# A nanobody against an RES family NAD+ phosphorylase: interface notes

The binder covers a patch of the target made mostly of loops, with a few helix and strand residues beside them. The patch is mixed: arginines and a tyrosine at its centre, acidic side chains towards one end, and a greasy strip of isoleucine and leucine at the other. The target is an RES family NAD+ phosphorylase from Streptomyces, and the sequence shown may be one domain of it. Enzymes of this family break down NAD+. The binder is a nanobody, a single antibody domain that makes contact mainly through three loops, CDR1 to CDR3.

Target sequence: MTSNLPPRDPYELMDFPSVTWEDPQVAFRIHLADNEAAYFGDRGIYRFDAPHWLTGRQRYGTCYLAQSPVGAFLETLGEIRPLAAHLVNERVISELVPSEPFKIADLTDESVVGRYGIFGDLSAGDDYALTQEWGAALQQAGFQGVQYRASHHPQLNETSIALFGPAGVNRDLLKYLKDDGEPEPIYRSLLEEVRDRFDVEVIPAVAW

Starting design: EVQLVESGGGLVQAGGSLRLSCVASGITFNDGPKAWYRQPPGNERDWVATIDGGTLNYADSVKGRFTVSRDNAKNTLYLQMNSLEPEDTATYYCWDALLEIWGQGTLVTVSS

The two are predicted to dock like this:
Amino acid sequence: MTSNLPPRDPYELMDFPSVTWEDPQVAFRIHLADNEAAYFGDRGIYRFDAPHWLTGRQRYGTCYLAQSPVGAFLETLGEIRPLAAHLVNERVISELVPSEPFKIADLTDESVVGRYGIFGDLSAGDDYALTQEWGAALQQAGFQGVQYRASHHPQLNETSIALFGPAGVNRDLLKYLKDDGEPEPIYRSLLEEVRDRFDVEVIPAVAW
Amino acid sequence: EVQLVESGGGLVQAGGSLRLSCVASGITFNDGPKAWYRQPPGNERDWVATIDGGTLNYADSVKGRFTVSRDNAKNTLYLQMNSLEPEDTATYYCWDALLEIWGQGTLVTVSS
Repeated sequence: MTSNLPPRDPYELMDFPSVTWEDPQVAFRIHLADNEAAYFGDRGIYRFDAPHWLTGRQRYGTCYLAQSPVGAFLETLGEIRPLAAHLVNERVISELVPSEPFKIADLTDESVVGRYGIFGDLSAGDDYALTQEWGAALQQAGFQGVQYRASHHPQLNETSIALFGPAGVNRDLLKYLKDDGEPEPIYRSLLEEVRDRFDVEVIPAVAW
Repeated sequence: EVQLVESGGGLVQAGGSLRLSCVASGITFNDGPKAWYRQPPGNERDWVATIDGGTLNYADSVKGRFTVSRDNAKNTLYLQMNSLEPEDTATYYCWDALLEIWGQGTLVTVSS
């Protein structure tokens, strides 16, 4: 398969296919219990984090969201080995909607293939520098995030959103689906589902 | 409590090599994303390298000279640093993305 190219000039991306993410379209996020759900990370270690050369006031954070609780779990912990119980126990799940409509560049749109220098699933590759450059170019082109295929678990057939915002906590960008909602411990039924459907099993921590 | 502990720093002449180690105490290392950062004297902490499963990424300033790796049997993250330059002088930190914790750092000084 032909390798995907670096992004073009952002102004050439302004017609990139998009979707609008808006209330009441729910998304799910699994995160450390001590963190706010609306935390936008800027460490540059994940696929659509801001690239490391982008510094100062222009450096944005990224918040990752899934279509379902299973999707959130698989994207966060599904590939982690060993999956020790403390990793699960330290985490909670939040059910969120956007506080305003967001224009999201759609990397999963069929019309993208063969255009813009994209020849295959950009999010499936191992080149995080490339995906981070694409995220930055799309952000500069006016998109507030990217929608991508949850490629590590193709049988799930879901998309995820990498939402861009100021680095840090942004309570004004995401709200809980329920008015008095709050994060919840990861459900036992979710753990059973990922074990049964995806062979993902939580392992008790081994004592020293 | 869970701690990350770096070691292997020291004084080395330009052109030399060092290997830094980062071990976790209290638990077995997960194979989630880990990173090395460095903080040059008087400057902000800069990203050096990331290992995420089998995926390796490097800052441009260290590509070809530094290698990040993991030895699961020894519960240890490594940074092999070759062809060291004075500009590599910094305190080097490991970071665990799933635990969101830093190590205490290990000082590397590269003399001309």

Both chains are numbered sequentially, not by an antibody scheme. Every effect reported here rests on an interface score from a structure prediction model; the structures are computed too, and nothing is measured.

In the starting design, CDR1 reaches the greasy strip: the binder's Asp31 lies against the target's Ile80 and Arg81 and hydrogen-bonds to the Arg81 backbone, while Ile27 touches His86. In CDR2, Asp52, Thr55 and Asn57 gather around the target's Tyr128, with Thr55 also bonded to Asp126. In CDR3, Trp95 covers Arg43, Leu98 sits on Ile80 and Leu87, and Glu100 bonds to Asn35. This is the first working design.

## Asn57Leu

With Asn57Leu introduced, the predicted affinity of the binder for the target falls sharply. Asn57, in CDR2, rests against the target's Tyr128 in the working design. The model finds no dependable placement for Leu57, so its new contacts cannot be read. A likely factor is the loss of a polar side chain at a polar spot. The working design is unchanged.

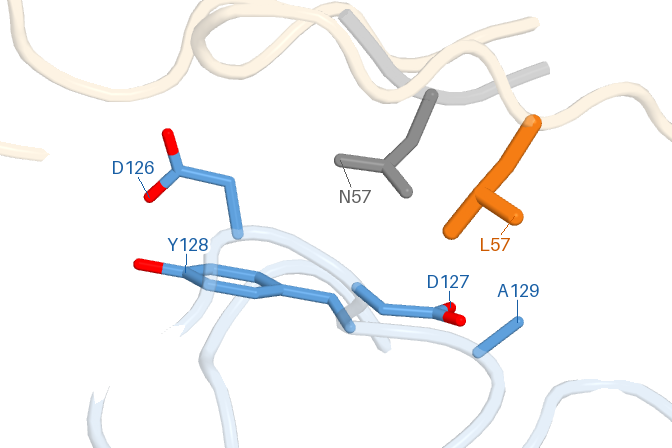
Asn57Leu, with the old side chain in gray, the new one in orange and the target's Asp126, Asp127, Tyr128 and Ala129 in blue. Each close-up shows one of several predicted models, with close polar atoms joined by dashes; the text goes by what most predictions agree on, which may be fewer bonds.

## Asn57Asp

From what the model says, Asn57Asp likely diminishes binding, and by a large margin. The shape barely differs from asparagine, but the side chain now carries a negative charge. Asp126 and Asp127 of the target are close by, so repulsion between like charges is a plausible reason. The mutant's own contacts are not reliably modelled, and the mutation is not kept.

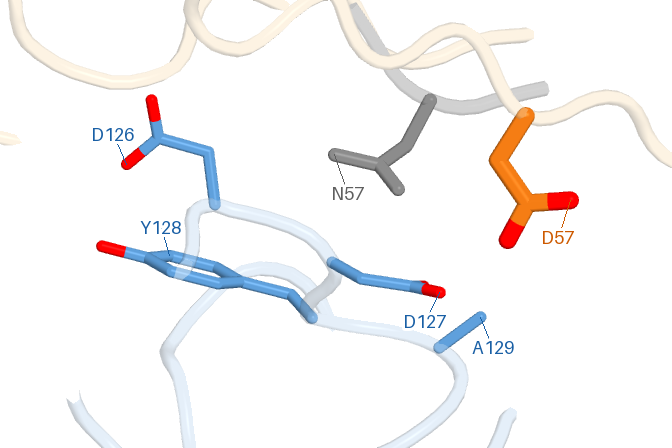
Asn57Asp beside the target's Asp126, Asp127, Tyr128 and Ala129.

## Asn57Glu

Entry for Asn57Glu: relative to the working design, predicted binding deteriorates markedly. Glutamate brings the same negative charge on a longer side chain, again towards the target's acidic pair, which probably counts against it. No trustworthy position emerges for Glu57, so the fate of the Tyr128 contact stays open. Asn57 remains.

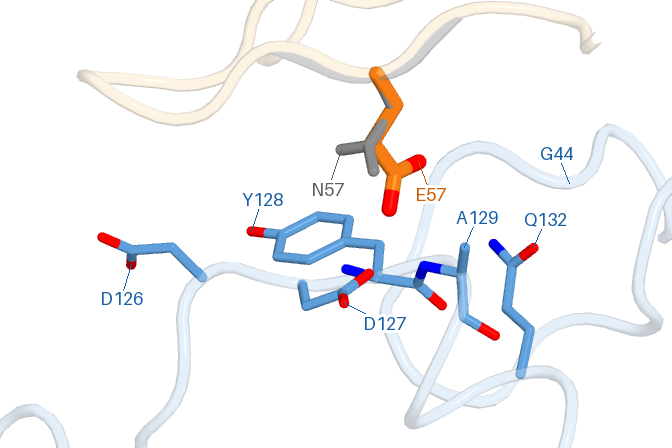
Asn57Glu laid onto the working design's pose, with the target's Gly44, Asp126, Asp127, Tyr128, Ala129 and Gln132.

## Gly26Thr + Asp31Leu

With Gly26Thr + Asp31Leu introduced, the affinity of the binder for the target is predicted to fall. Both residues are in CDR1. Gly26 only grazes the target's Trp208, and Thr26 gains no lasting contact. Asp31 loses more: Leu31 still touches Arg81, but the hydrogen bonds to it and the contact with Ile80 are gone, as is Ile27's contact with His86. Leucine's side chain cannot hydrogen-bond, which probably contributes, though the pair is not separated. The working design stands.

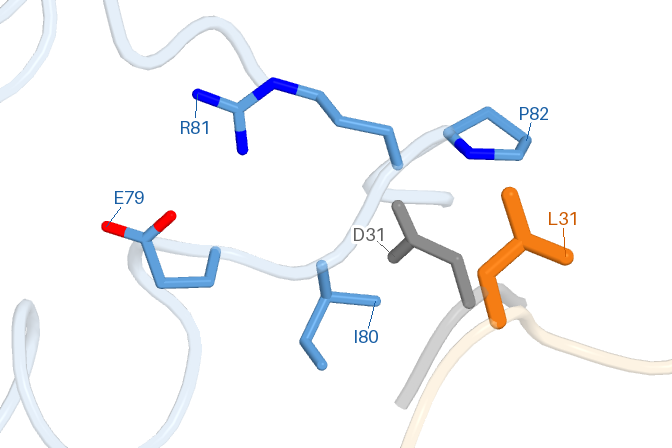
Asp31Leu, from the double mutant, near the target's Glu79, Ile80, Arg81 and Pro82.

## Asp31Glu + Ala35Tyr

From what the model says, Asp31Glu + Ala35Tyr likely diminishes binding severely. Glutamate keeps the charge of Asp31 but is longer, and tyrosine is far bulkier than Ala35, which merely brushes the target's Ile45. That added size may be hard to fit. Neither new side chain is placed with confidence, and nothing here shows which mutation does the harm. Neither is carried forward.

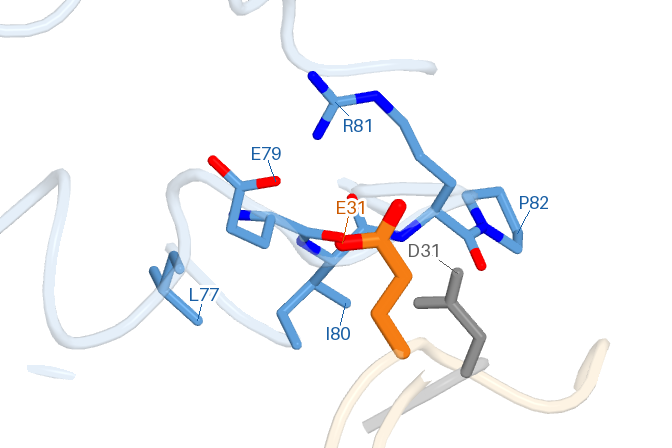
Asp31Glu laid onto the working design's pose, with the target's Leu77, Glu79, Ile80, Arg81 and Pro82.

## Ala97Leu

Entry for Ala97Leu: relative to the working design, binding is predicted to deteriorate greatly. Ala97 is a small CDR3 residue with only slight contact to the target's Ile45 and Tyr46. Leucine could in principle fill more of that space, yet the model gives it no settled position. The contacts do not explain the result. Ala97 stays.

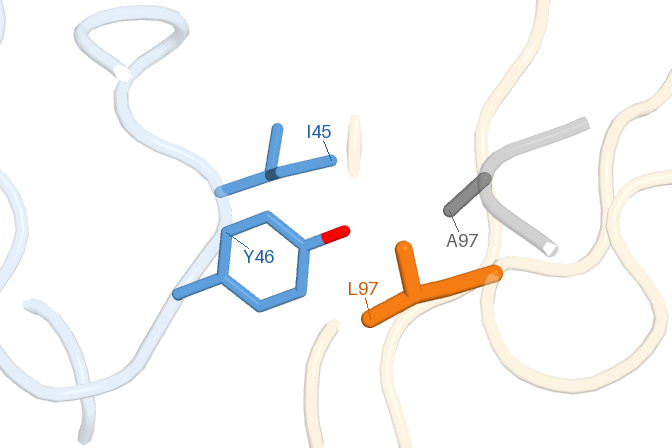
Ala97Leu near the target's Ile45 and Tyr46.

## Asn30Gly + Asn57Ala

With Asn30Gly + Asn57Ala introduced, the predicted affinity of the binder for the target drops steeply. Asn30, in CDR1, lightly meets Ile80, Arg81, Pro82 and Leu87 of the target; Asn57 leans on Tyr128. Both mutations trim away polar side chains, a possible cause, but the two losses cannot be told apart and the mutant's contacts are uncertain. Both asparagines remain.

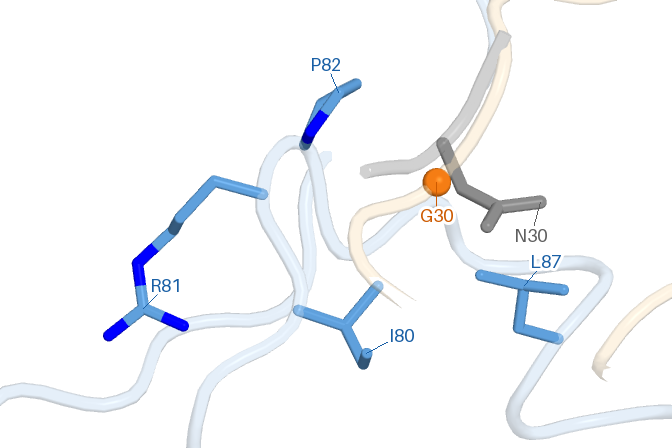
Asn30Gly laid onto the working design's pose, with the target's Ile80, Arg81, Pro82 and Leu87.

## Asp31Glu + Leu98Gly

From what the model says, Asp31Glu + Leu98Gly likely diminishes binding by a wide margin. In the working design Leu98, in CDR3, covers the target's Ile80 and Leu87, and its backbone hydrogen-bonds to Arg91. Glycine has no side chain to cover anything, a reasonable partial explanation. The altered residues lack a reliable pose, and the share due to Glu31 is unknown. The working design is retained.

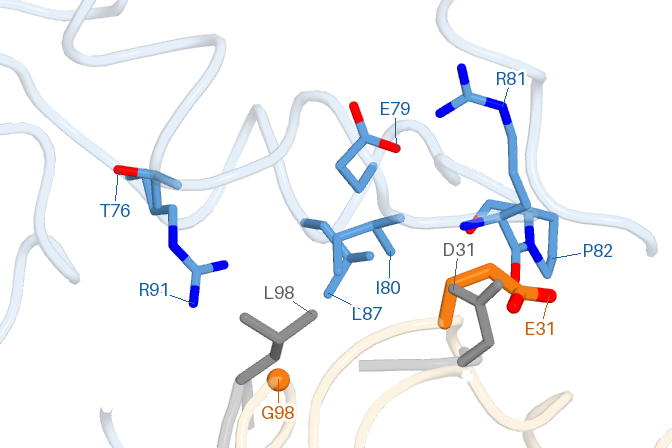
Asp31Glu and Leu98Gly laid onto the working design's pose, with the target's Thr76, Glu79, Ile80, Arg81, Pro82, Leu87 and Arg91.

## Ile27Val + Leu98Phe

Entry for Ile27Val + Leu98Phe: relative to the working design, predicted binding worsens heavily. Ile27 touches the target's His86, and valine is a slightly smaller version of it. Phenylalanine is larger than Leu98 and may crowd the greasy strip. With neither new residue confidently modelled, the blame cannot be divided. Ile27 and Leu98 are kept.

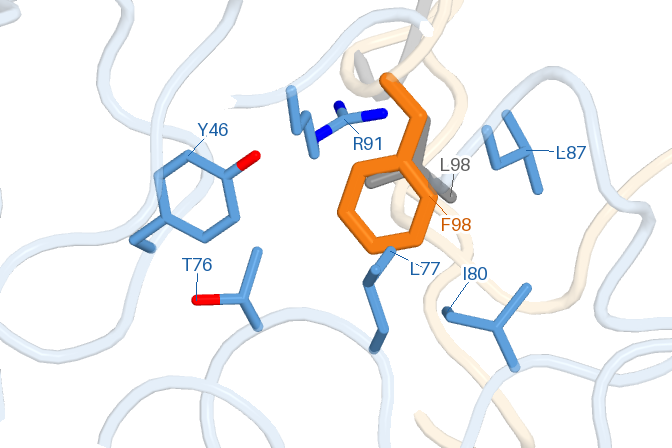
Leu98Phe laid onto the working design's pose, with the target's Tyr46, Leu77... Ile80, Leu87 and Arg91.

## Asn30Leu

With Asn30Leu introduced, the affinity of the binder for the target is expected to fall a long way. Leu30 does find a greasy partner, settling against the target's Leu87. Next to it, however, Asp31 loses its backbone-to-backbone hydrogen bond with Arg81 and its packing there. One new nonpolar contact probably does not repay that loss. Asn30 stays.

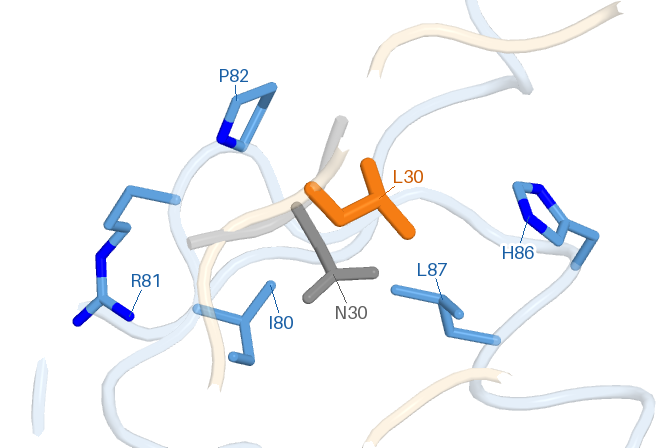
Asn30Leu near the target's Ile80, Arg81, Pro82, His86 and Leu87.

## Asp31Asn + Ala97Glu

From what the model says, Asp31Asn + Ala97Glu likely enhances binding. Asn31 keeps the contacts with the target's Ile80 and Arg81, and its side chain now hydrogen-bonds to the backbone of both Glu79 and Arg81. Glu97 forms a salt bridge with Arg43, a hydrogen bond to Tyr46 and closer contact with Ile45 and Tyr46. Opposite charges meeting at Arg43 may well help, but the two mutations are not tested apart. Both enter the working design.

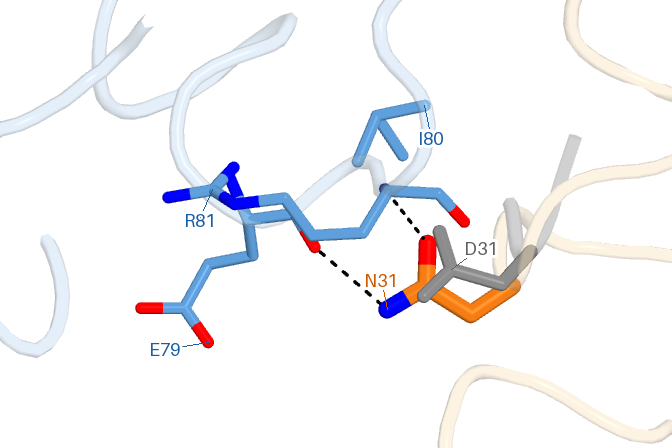
Asp31Asn, from the double mutant, near the target's Glu79, Ile80 and Arg81.

## Thr55Ser

Entry for Thr55Ser: relative to the new working design, predicted binding persists essentially unchanged. Thr55, in CDR2, lies against the target's Asp126 and Tyr128. Ser55 does the same and adds a hydrogen bond to the Asp126 backbone. Serine is smaller, so the extra bond may simply offset lost surface. Thr55 stays in place.

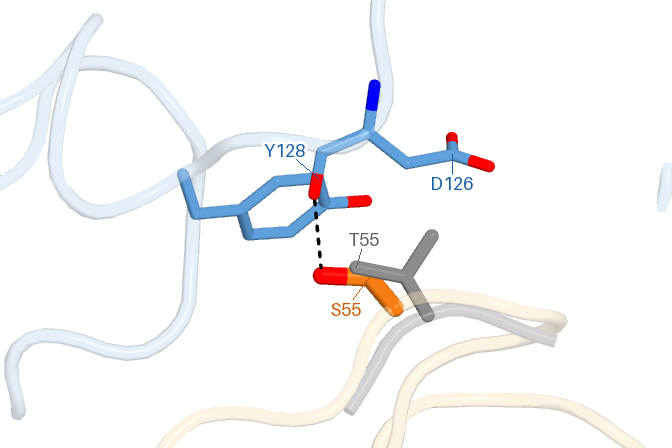
Thr55Ser near the target's Asp126 and Tyr128.

## Asn31Tyr

With Asn31Tyr introduced, the predicted affinity of the binder for the target falls. Tyr31 keeps only its packing against the target's Arg81; the hydrogen bonds to Glu79 and Arg81 vanish, along with the touch on Ile80. Ile27 also leaves His86, and Asn30 leaves Ile80. Tyrosine's bulk probably disturbs this tight stretch of CDR1. Asn31 remains.

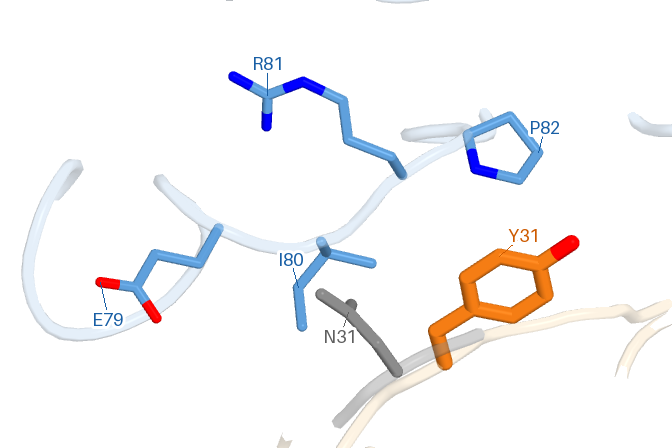
Asn31Tyr near the target's Glu79, Ile80, Arg81 and Pro82.

## Leu98Phe

From what the model says, Leu98Phe likely diminishes binding strongly. This tests phenylalanine without a change at Ile27. Phe98 touches more of the target than Leu98 does, reaching Leu77 and Arg91 as well as Ile80, and the backbone hydrogen bond to Arg91 survives. The listed contacts therefore do not account for the drop; strain from the larger ring is one possibility. Leu98 is kept.

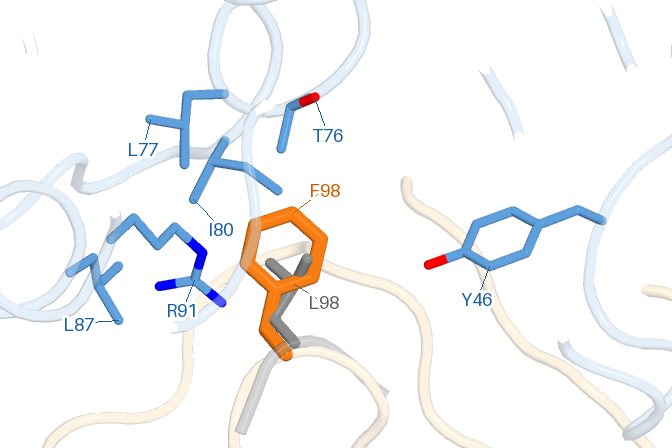
Leu98Phe near the target's Tyr46, Thr76, Leu77, Ile80, Leu87 and Arg91.

## Trp95Asp

Entry for Trp95Asp: relative to the working design, binding is predicted to deteriorate severely. Trp95, at the start of CDR3, spreads its broad aromatic side chain against the target's Arg43. Aspartate has the opposite charge to arginine but far less surface, and that lost cover is the likelier problem. Its pose is too uncertain to show any replacement contact. Trp95 stays.

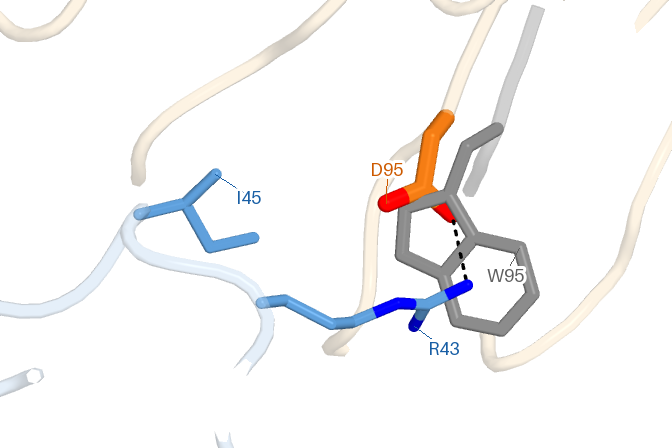
Trp95Asp near the target's Arg43 and Ile45.

## Thr28Ile

With Thr28Ile introduced, the affinity of the binder for the target is predicted to hold steady. Thr28, in CDR1, hardly meets the target's Pro82, whereas Ile28 nestles against Val206 and Trp208. Thr55 also gains a hydrogen bond to Asp126. Greasy contact suits those two partners, yet the contacts do not reveal why the gains bring no overall benefit. Thr28 is left as it is.

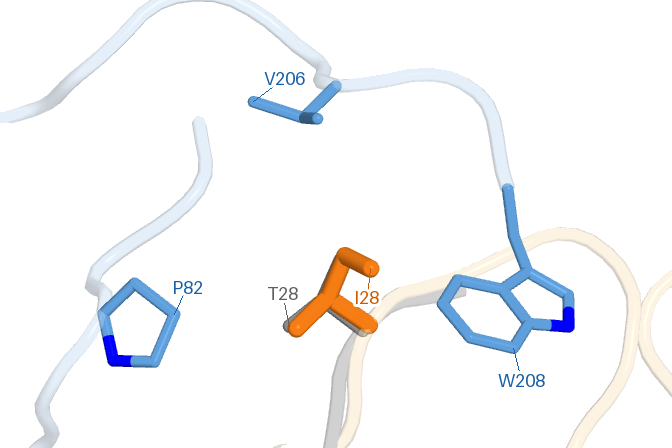
Thr28Ile near the target's Pro82, Val206 and Trp208.

## Thr55Ile

From what the model says, Thr55Ile likely enhances binding. Ile55 meets the same two target residues as Thr55, Asp126 and Tyr128, so the list of contacts alone does not explain the gain. Isoleucine does offer more nonpolar surface, which may suit the ring of Tyr128. The mutation joins Asn31 and Glu97 in the working design.

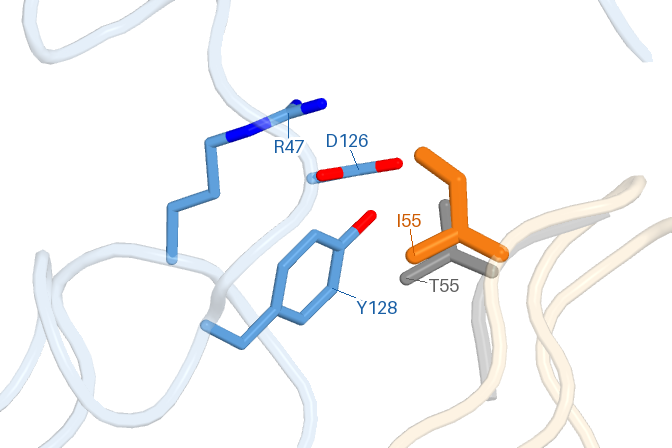
Thr55Ile near the target's Arg47, Asp126 and Tyr128.

## Trp95Glu

Entry for Trp95Glu: relative to the working design, predicted binding deteriorates drastically. Glu95 forms a salt bridge with the target's Arg43, and Leu99 newly touches Leu87. Against that, Tyr37 loses its hydrogen bond to the Arg43 backbone, Asp52 its bond to Tyr128, and Asn57 its contact with Tyr128. The salt bridge probably cannot replace the tryptophan's broad surface. Trp95 is retained.

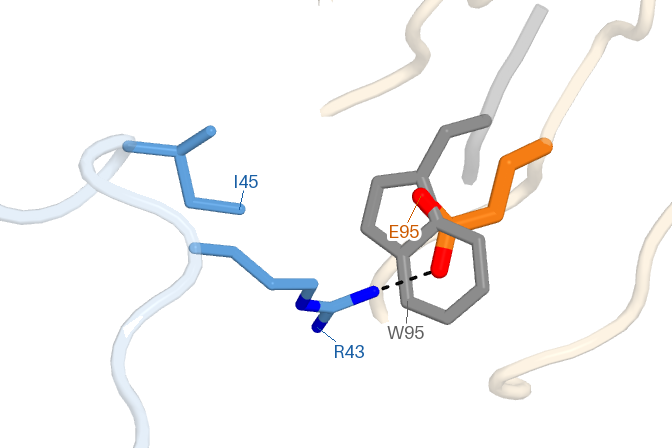
Trp95Glu near the target's Arg43 and Ile45.

## The best design

The best design overall carries Asp31Asn, Ala97Glu and Thr55Ile, and is predicted to bind better than the starting design. Its interface is modelled with confidence, although the Glu97 salt bridge to Arg43 no longer appears; Glu97 still bonds to Tyr46.

Best design: EVQLVESGGGLVQAGGSLRLSCVASGITFNNGPKAWYRQPPGNERDWVATIDGGILNYADSVKGRFTVSRDNAKNTLYLQMNSLEPEDTATYYCWDELLEIWGQGTLVTVSS

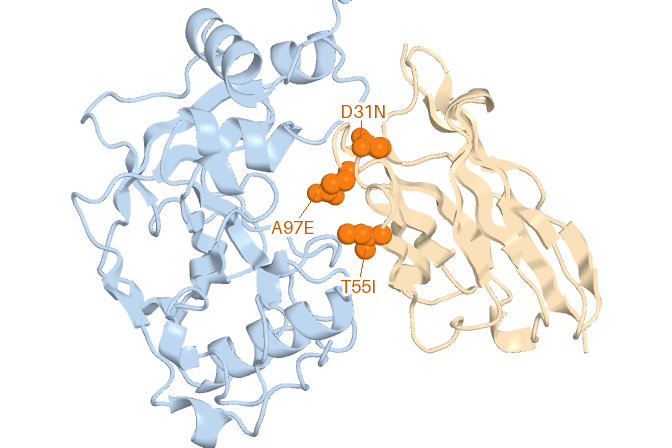
The whole complex, with the target in pale blue, the binder in pale orange and the side chains that differ from the start as orange spheres.

## What this target wants from a binder

The predictions favor a neutral, polar residue at position 57, facing the target's Tyr128 near two aspartates. Leucine, aspartate and glutamate each do badly there alone; alanine fails only alongside Asn30Gly, so its own effect is unknown. At position 55, isoleucine is favored over threonine, and serine is roughly equal to threonine.

In CDR1, position 31 favors a compact side chain that can hydrogen-bond to the backbone around Arg81. Asparagine is in the best design, but its gain arrives with Glu97. Tyrosine does worse, as does leucine when paired with Gly26Thr; glutamate is tried only in company. Leucine at position 30 is best avoided, while position 28 accepts isoleucine without clear benefit.

In CDR3, Trp95 appears central: it covers Arg43, and neither acidic substitute makes up for it, even with a salt bridge. Leu98 suits the strip around Ile80, and phenylalanine is unfavorable there even alone. At position 97, glutamate is favored as part of its pair, whereas leucine is not. Overall, the predictions favor keeping broad aromatic cover on Arg43, hydrogen bonds at Arg81 and a snug leucine at Ile80, and avoiding added negative charge beside Asp126 and Asp127.